User: The target is a GTP-binding protein from Methanomassiliicoccales, possibly just one domain, and the binder is a nanobody.

Target sequence: MEKKKIIRKICLLGDGGVGKTSLISRYVLNSYSDEYIRSIGTRVSKKVIEYDDCELTLMIWDVLGQKSQKTLHAAYYRGANGVLLVCDNAREETLLHLPMWKQDLMEVTGSIPLIAIINKADLGSALSKDALAQVCSALGKSPMYTSAKSGEGVQEAFETLGSEIIEVSK

Starting design: EVQLQASGGGLVQPGGSLRLSCAASGIILDDFAVSWYRQAPGKQREVVATITKTGVTAYQDSVEGRFTISRDMAKNTVYLQMNSLKPEDTAVYFCNARRRVGRTLDYWGQGTQVTVSS

Predicted starting complex, target first:
């Protein structure tokens, strides 16, 4: 009844083609609140999550027509309260790049809640055990598996990030 | 059956240190956000420190820089290292494990008394 209402920004990061936009589309379904920030090529979607003790509105930022990872605008990162780092289950190099995406983000935001995602879980894995171990060590956490196609893990990934954001909010 | 066992409290002089432990059975703390709360006599229970499922930490302003929350996954235990203790830190300290994703779960341990006195 008297739930606290919280609005927070999150970003999706990762190489082109890993399915960031598809994850957002699968999660937000029928959203009318998409916004476009033309100067930085960004789409912003909105999703409300109901937790038992609060209502969280996620403002979900996505880079359209992704360019070089090294040239993303600081405005894209600035003010983010959480991040999904996304790689492709079928392309090992996208996993190996996740620590670089984390580093770029942290230079702007400092330490914020982060969920690493192996998307396209409906495909056979092309990820070696060595690459997984290396990236888990570098990130300090194990990734979650998702499929925008099947819906596997999508809601859980966003809700887990939302819970992380709530737990550290002042 | 789920149990959170809080321990490590005691009597200490101002400027001293204590380490509180919250050991869990019946759940794996890795799946939870774990918080330390404290309650002084006549006061409301307040959150002191939190460590999230993914290892992000947050602290009440009055304890930041003096208290450190940490997790030992092998021992299924969360610690609160309390340094530079002040009389204002005197309270019963409780640990809490909470999960909001999927089925909401919220577990509390019994308190451990911390007294900071000359």
């Amino acid at each position: 009844m008297e739930k606290k209402k919280i609005i927070r920004k999150i970003c999706l990061l990762g190489d082109g083609g890993v399915g960031k936009t598809s994850l957002i589309s699968r999660y937000v379904l029928n959203s009318y609140s998409d916004e476009y920030i033309r100067s930085i090529g960004t789409r912003v979607s909105k999703k409300v999550i109901e937790y038992d003790d609060c209502e969280l509105t996620l403002m979900i930022w996505d880079v359209l027509g992704q360019k070089s990872q090294k040239t993303l605008h600081a405005a894209y990162y600035r003010g983010a309260n959480g991040v999904l780092l996304v790689c492709d289950n079928a392309r090992e190099e996208t996993l190996l790049h996740l620590p670089m995406w984390k580093q770029d983000l942290m230079e702007v935001t400092g330490s914020i809640p982060l969920i690493a995602i192996i998307n396209k879980a409906d495909l056979g894995s092309a990820l070696s055990k060595d690459a997984l171990a290396q990236v888990c060590s570098a990130l300090g956490k194990s990734p979650m598996y998702t499929s925008a196609k099947s819906g596997e893990g999508v809601q859980e990934a966003f809700e887990t990030l939302g819970s992380e954001i709530i737990e550290v909010s002042k | 059956e789920v149990q959170l066992q809080a321990s490590g409290g005691g009597l200490v002089q101002p400027g001293g240190s204590l380490r509180l432990s919250c050991a869990a059975s019946g759940i794996i703390l890795d799946d939870f956000a774990v918080s330390w709360y404290r309650q002084a006599p006549g006061k409301q229970r307040e959150v002191v420190a939190t460590i999230t499922k993914t290892g992000v930490t947050a602290y009440q302003d009055s304890v930041e820089g003096r208290f450190t929350i940490s997790r030992d996954m092998a021992k299924n235990t969360v610690y609160l290292q309390m340094n530079s203790l002040k009389p204002e830190d005197t309270a019963v300290y409780f640990c809490n494990a909470r999960r909001r994703v999927g089925r909401t779960l919220d577990y509390w341990g019994q308190g451990t008394q911390v007294t900071v006195s000359s």

How does the design sit?

Advisor: It lies against an acidic helix, with CDR2 gripping target Glu164 and CDR3 Arg100 pairing with target Asp53 and Glu167. Numbering is sequential along each chain, not by an antibody scheme. All structures and binding changes here are computed, and none is confirmed by measurement.

User: Which way does binder Ser35 to Lys, in CDR1, shift affinity?

Advisor: Upward; affinity likely rises. Serine hardly reaches target Glu167, whereas the long, positive lysine forms a salt bridge with it and hydrogen-bonds to its backbone. Binder Arg98 also pairs with target Asp53. This candidate becomes the reference for comparison.

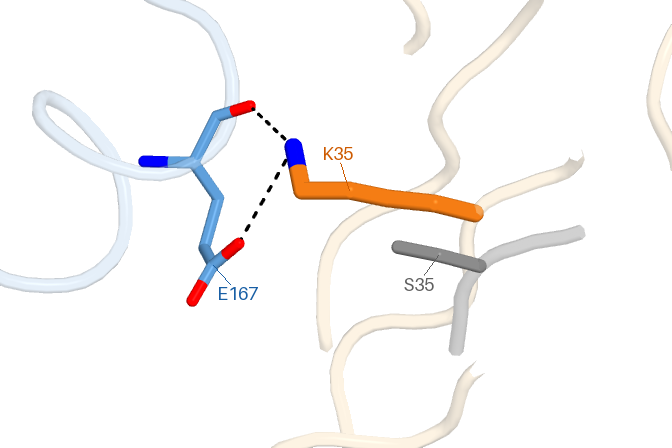
Ser35 to Lys beside target Glu167, with the old side chain gray, the new one orange and target residues blue. Here and below, any dashes link polar atoms that lie close in one sampled model; the discussion ignores those that don't recur across predictions.

User: Does Arg100 to Tyr do anything to binding?

Advisor: Yes, it is predicted to weaken it greatly. Tyrosine still rests against target Tyr51, Ile166 and Glu167 and hydrogen-bonds to Asp53, but the salt bridges to Asp53 and Glu167 vanish. A neutral ring seems a poor replacement for positive charge between these acids, so arginine stays.

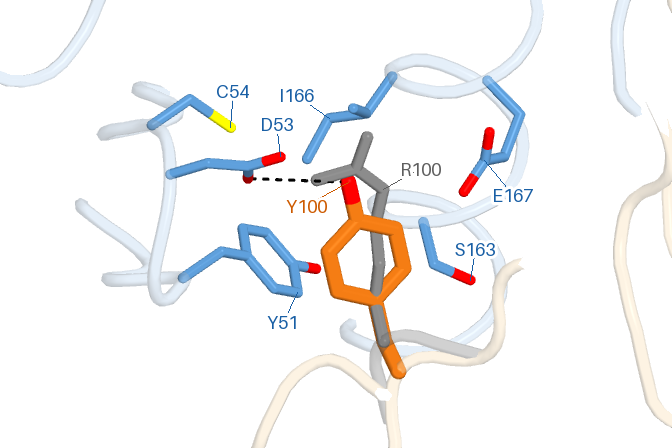
Arg100 to Tyr among target Tyr51, Asp53, Ile166 and Glu167.

User: Does Val101 to Tyr, in CDR3, leave binding intact?

Advisor: No, it is expected to impair binding. Valine sits against target Glu159, while tyrosine contacts Glu156 instead. The ring may be too large for valine's place on the helix. The reference keeps valine.

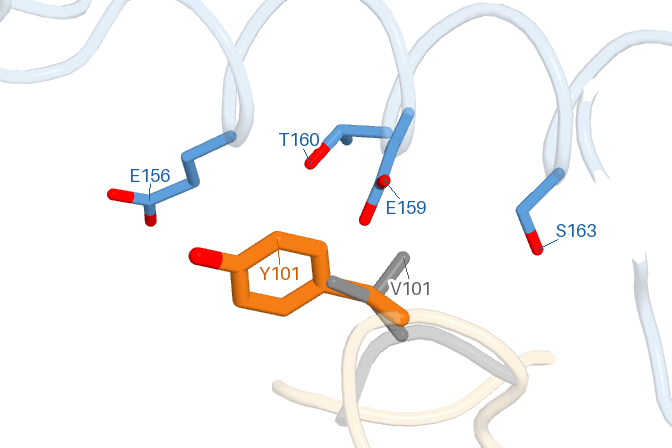
Val101 to Tyr near target Glu156, Glu159 and Thr160.

User: Predict the direction for Lys53 to Ala with Thr54 to Tyr, both in CDR2.

Advisor: Upward; affinity likely increases. Tyr54 gives up threonine's side-chain hydrogen bond to target Glu164 but extends its packing to Ile115 and Thr160. Ala53 keeps the backbone bond to Glu164 and adds another to target Lys141, which also gains a salt bridge with binder Asp30. Broader packing and less positive charge near Lys141 may both help, though their shares are unresolved. Both substitutions enter the reference.

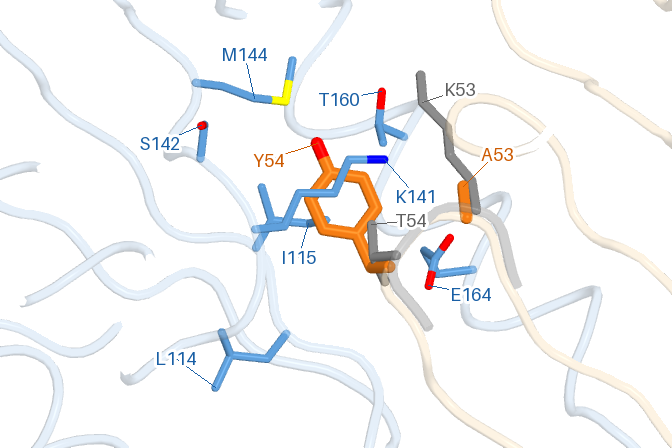
Lys53 to Ala and Thr54 to Tyr near target Ile115, Lys141, Thr160 and Glu164.

User: Does Lys35 to Ile with Val101 to Trp affect binding at all?

Advisor: Yes, it weakens predicted binding sharply. Isoleucine loses lysine's salt bridge and hydrogen bond to target Glu167, and binder Arg98 switches from target Asp53 to Glu167. Tryptophan retains valine's contacts and adds target Glu156. Earlier candidates suggest both the lost charge and the bulky ring could hurt. Neither is kept.

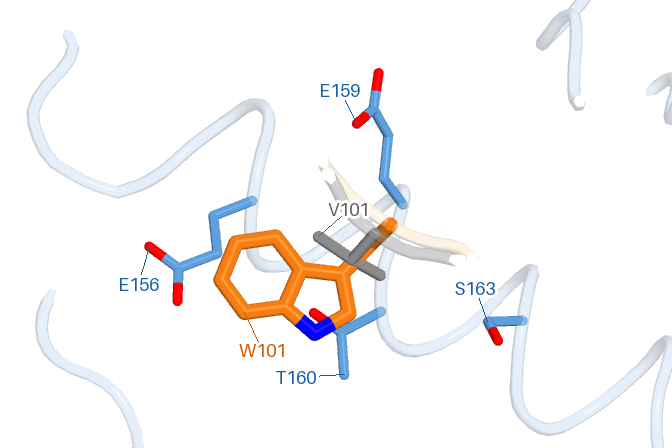
Val101 to Trp beside target Glu156, Glu159 and Thr160.

User: Does binding survive Thr52 to Trp, in CDR2?

Advisor: No, it is predicted to suffer badly. Threonine nestles against target Glu164 and hydrogen-bonds to it. With tryptophan, no reliable binding arrangement emerges, so its contacts are unknown. Crowding is a plausible cause, and threonine remains.

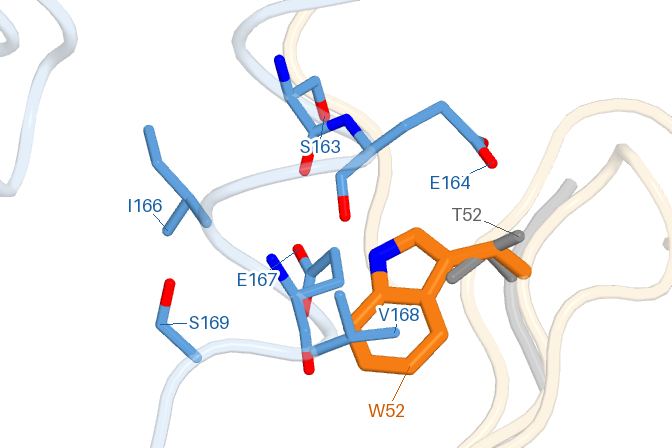
Thr52 to Trp, overlaid on the earlier design's pose, near target Glu164, Glu167 and Val168.

User: Where does Ala53 to Tyr move affinity?

Advisor: Downward; affinity likely drops. The backbone still bonds to target Glu164 but lets go of Lys141, and the ring adds no contact. This position appears to work through its backbone, so a ring may offer little. Alanine stays.

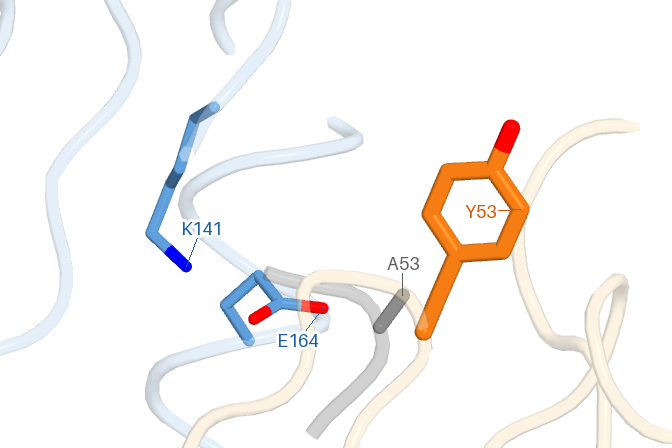
Ala53 to Tyr beside target Lys141 and Glu164.

User: Does Arg98 to Asn with Arg100 to Thr, both in CDR3, change binding?

Advisor: Yes, the prediction is much weaker binding. Both arginines' salt bridges to the target disappear. Asn98 only grazes target Glu167, and Thr100 trades arginine's broad packing for a hydrogen bond to target Ser163. Short, neutral side chains probably cannot serve this acidic patch, although the loss cannot be divided between them. The reference stands.

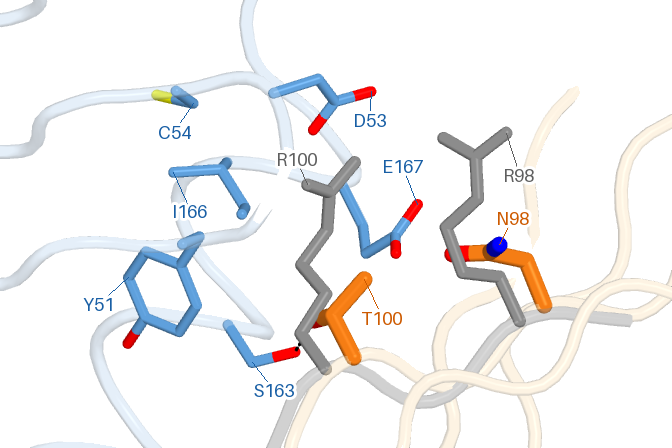
Arg98 to Asn and Arg100 to Thr near target Tyr51, Asp53, Ser163 and Glu167.

User: Does CDR1 Ala33 to Gln with CDR2 Val56 to Tyr leave binding intact?

Advisor: No, modelled binding weakens. Gln33 adds a hydrogen bond to target Glu167. Tyr56 keeps target Pro113, swaps Val168 for Ile112 and bonds to the Leu114 backbone. However, binder Thr50 loses contact with Glu167, and Lys35 loses its bond to that residue's backbone. The larger side chains may disturb the fit, and neither is adopted.

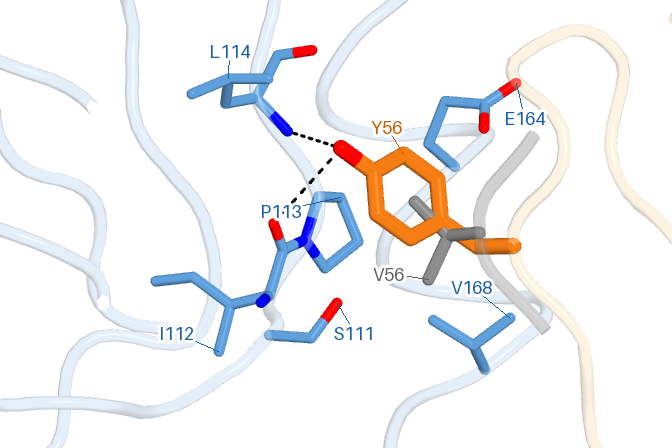
Val56 to Tyr near target Ile112, Pro113, Leu114 and Val168.

User: Predict how Tyr54 to Gln shifts affinity.

Advisor: Downward; affinity likely falls. Glutamine preserves most contacts but misses target Thr160, and binder Asp30 loses its salt bridge to target Lys141. The broad ring probably fills this spot better than a slender side chain, so tyrosine stays.

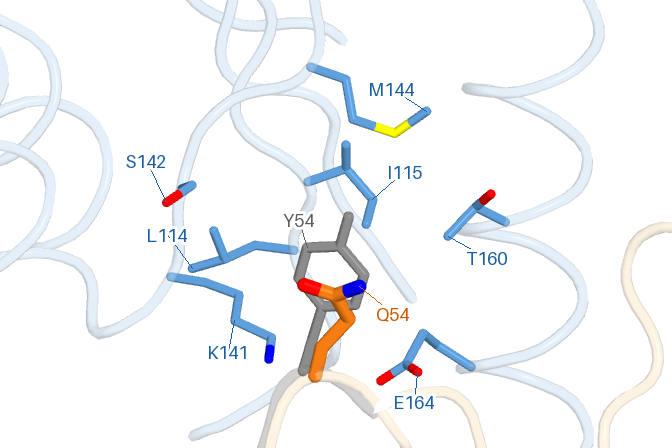
Tyr54 to Gln among target Ile115, Lys141, Thr160 and Glu164.

User: Does Ala53 to His with Arg100 to Thr do anything to binding?

Advisor: Yes, it is expected to weaken it severely. His53 keeps alanine's backbone bonds, but Thr100 again replaces salt bridges and packing with a bond to target Ser163. Binder Arg71 also comes near the like-charged target Lys141, and framework Asp61 loses target Lys170. Losing arginine is the likelier cause, though histidine may contribute. Both are dropped.

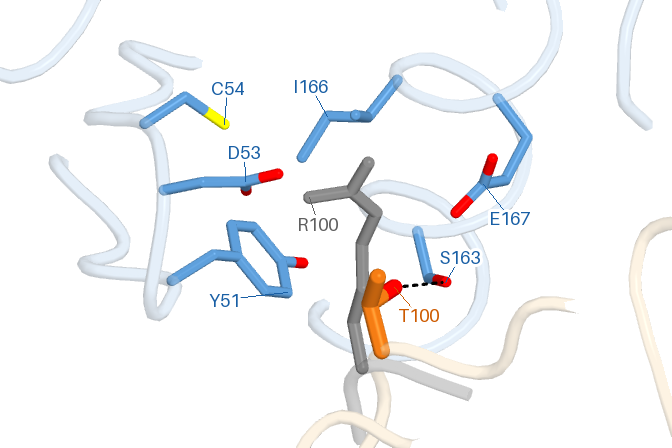
Arg100 to Thr near target Tyr51, Asp53, Ser163 and Glu167.

User: Does Val56 to Ala leave binding intact?

Advisor: Yes, and predicted binding improves. Alanine keeps touching target Pro113 and loses Val168. The contacts do not explain the gain, though a smaller side chain might let CDR2 settle more comfortably. This candidate is the new reference.

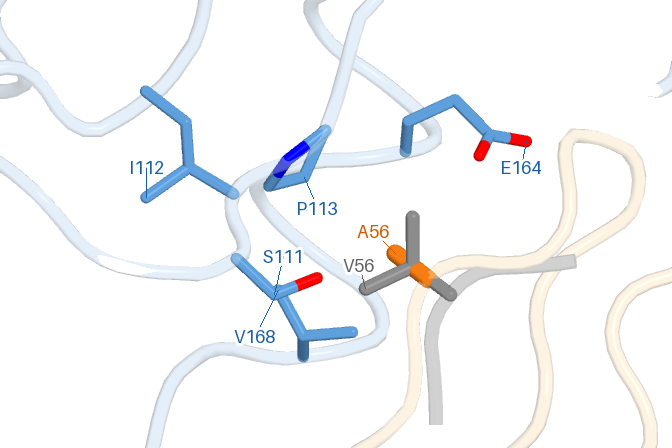
Val56 to Ala near target Pro113 and Val168.

User: Which way does affinity go with CDR2 Ala58 to Trp plus Arg100 to Glu?

Advisor: Steeply downward, by prediction. Glu100 places negative charge beside target Asp53 and Glu167, where arginine formed salt bridges. Trp58 keeps target Val168 and adds Lys170, but binder Asp61 loses its salt bridge to that lysine. Repulsion probably matters, while tryptophan's own effect is unresolved. The reference is unchanged.

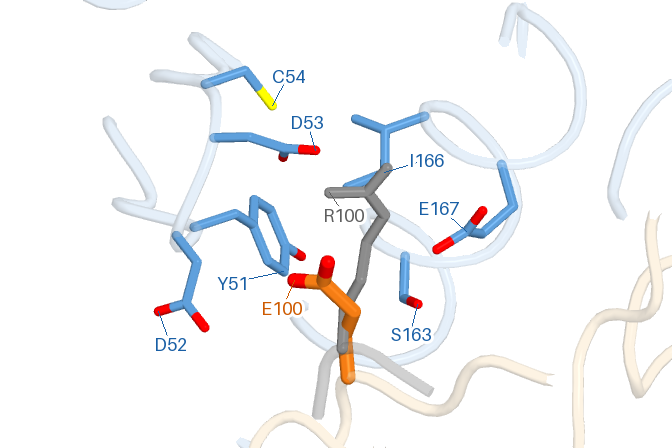
Arg100 to Glu near target Tyr51, Asp53 and Glu167.

User: Does Thr104 to Asn, in CDR3, do anything at all?

Advisor: Not really, it is predicted to be about neutral. Both small polar side chains touch and hydrogen-bond to target Asp52, so they seem interchangeable, although binder Val101 loses contact with target Thr160. Threonine is retained.

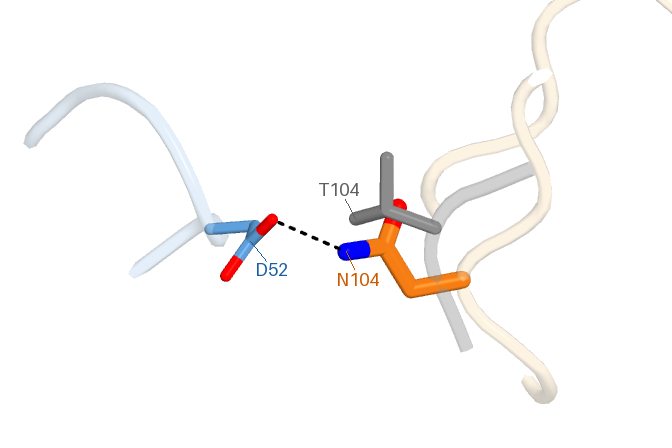
Thr104 to Asn beside target Asp52.

User: Does Thr50 to Asp with Tyr59 to His, both in CDR2, preserve binding?

Advisor: No, computed binding is far weaker. Position 50 moves from target Glu167 to Val168 and hydrogen-bonds to Ser169, while binder Ala58 loses Val168. His59, like tyrosine, only brushes target Lys170. An added acid near Glu167 may be unfavorable, but neither substitution is tested alone. Neither is carried forward.

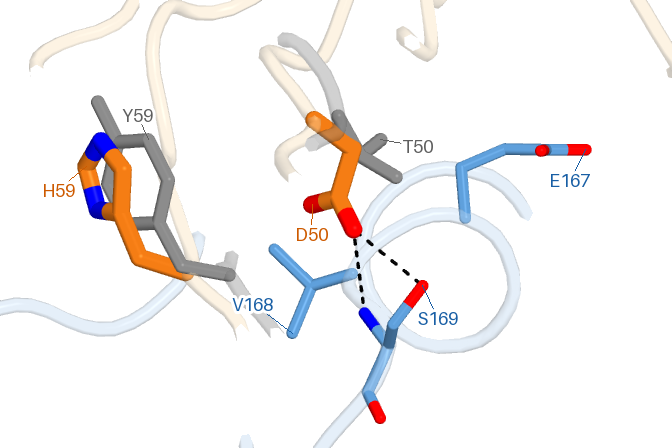
Thr50 to Asp and Tyr59 to His, with target Glu167, Val168 and Ser169.

User: Which design is best overall?

Advisor: The one combining Ser35 to Lys, Lys53 to Ala, Thr54 to Tyr and Val56 to Ala. It is predicted to bind far better than the start, with a confidently modelled interface.

Final design: EVQLQASGGGLVQPGGSLRLSCAASGIILDDFAVKWYRQAPGKQREVVATITAYGATAYQDSVEGRFTISRDMAKNTVYLQMNSLKPEDTAVYFCNARRRVGRTLDYWGQGTQVTVSS

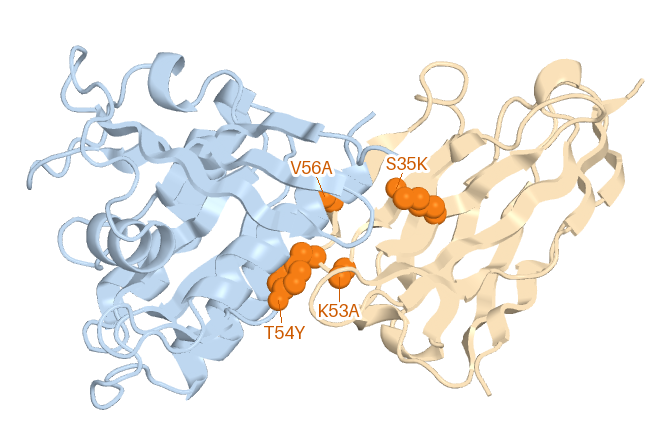
The whole final complex, with the target pale blue, the binder pale orange and side chains that differ from the start as orange spheres.

User: What does this target want from a binder?

Advisor: The predictions favor long, positive side chains facing target Asp53 and Glu167, supplied by binder Lys35 and Arg100, with Arg98 alongside. Around target Glu164 and Lys141, they favor a compact hydrogen-bonding threonine at binder position 52, alanine at 53 with its backbone engaged, and tyrosine at 54 reaching target Ile115 and Thr160.

Small side chains suit binder positions 56 and 101, and either threonine or asparagine serves at 104. Binder Asp30 and Asp61 complement target Lys141 and Lys170.

The predictions argue against removing or reversing the charge at binder position 100, and against large rings at 52, 53 or 101. More bulk at 33, 56 or 58 and an acid at 50 also look risky, though that evidence comes only from paired substitutions.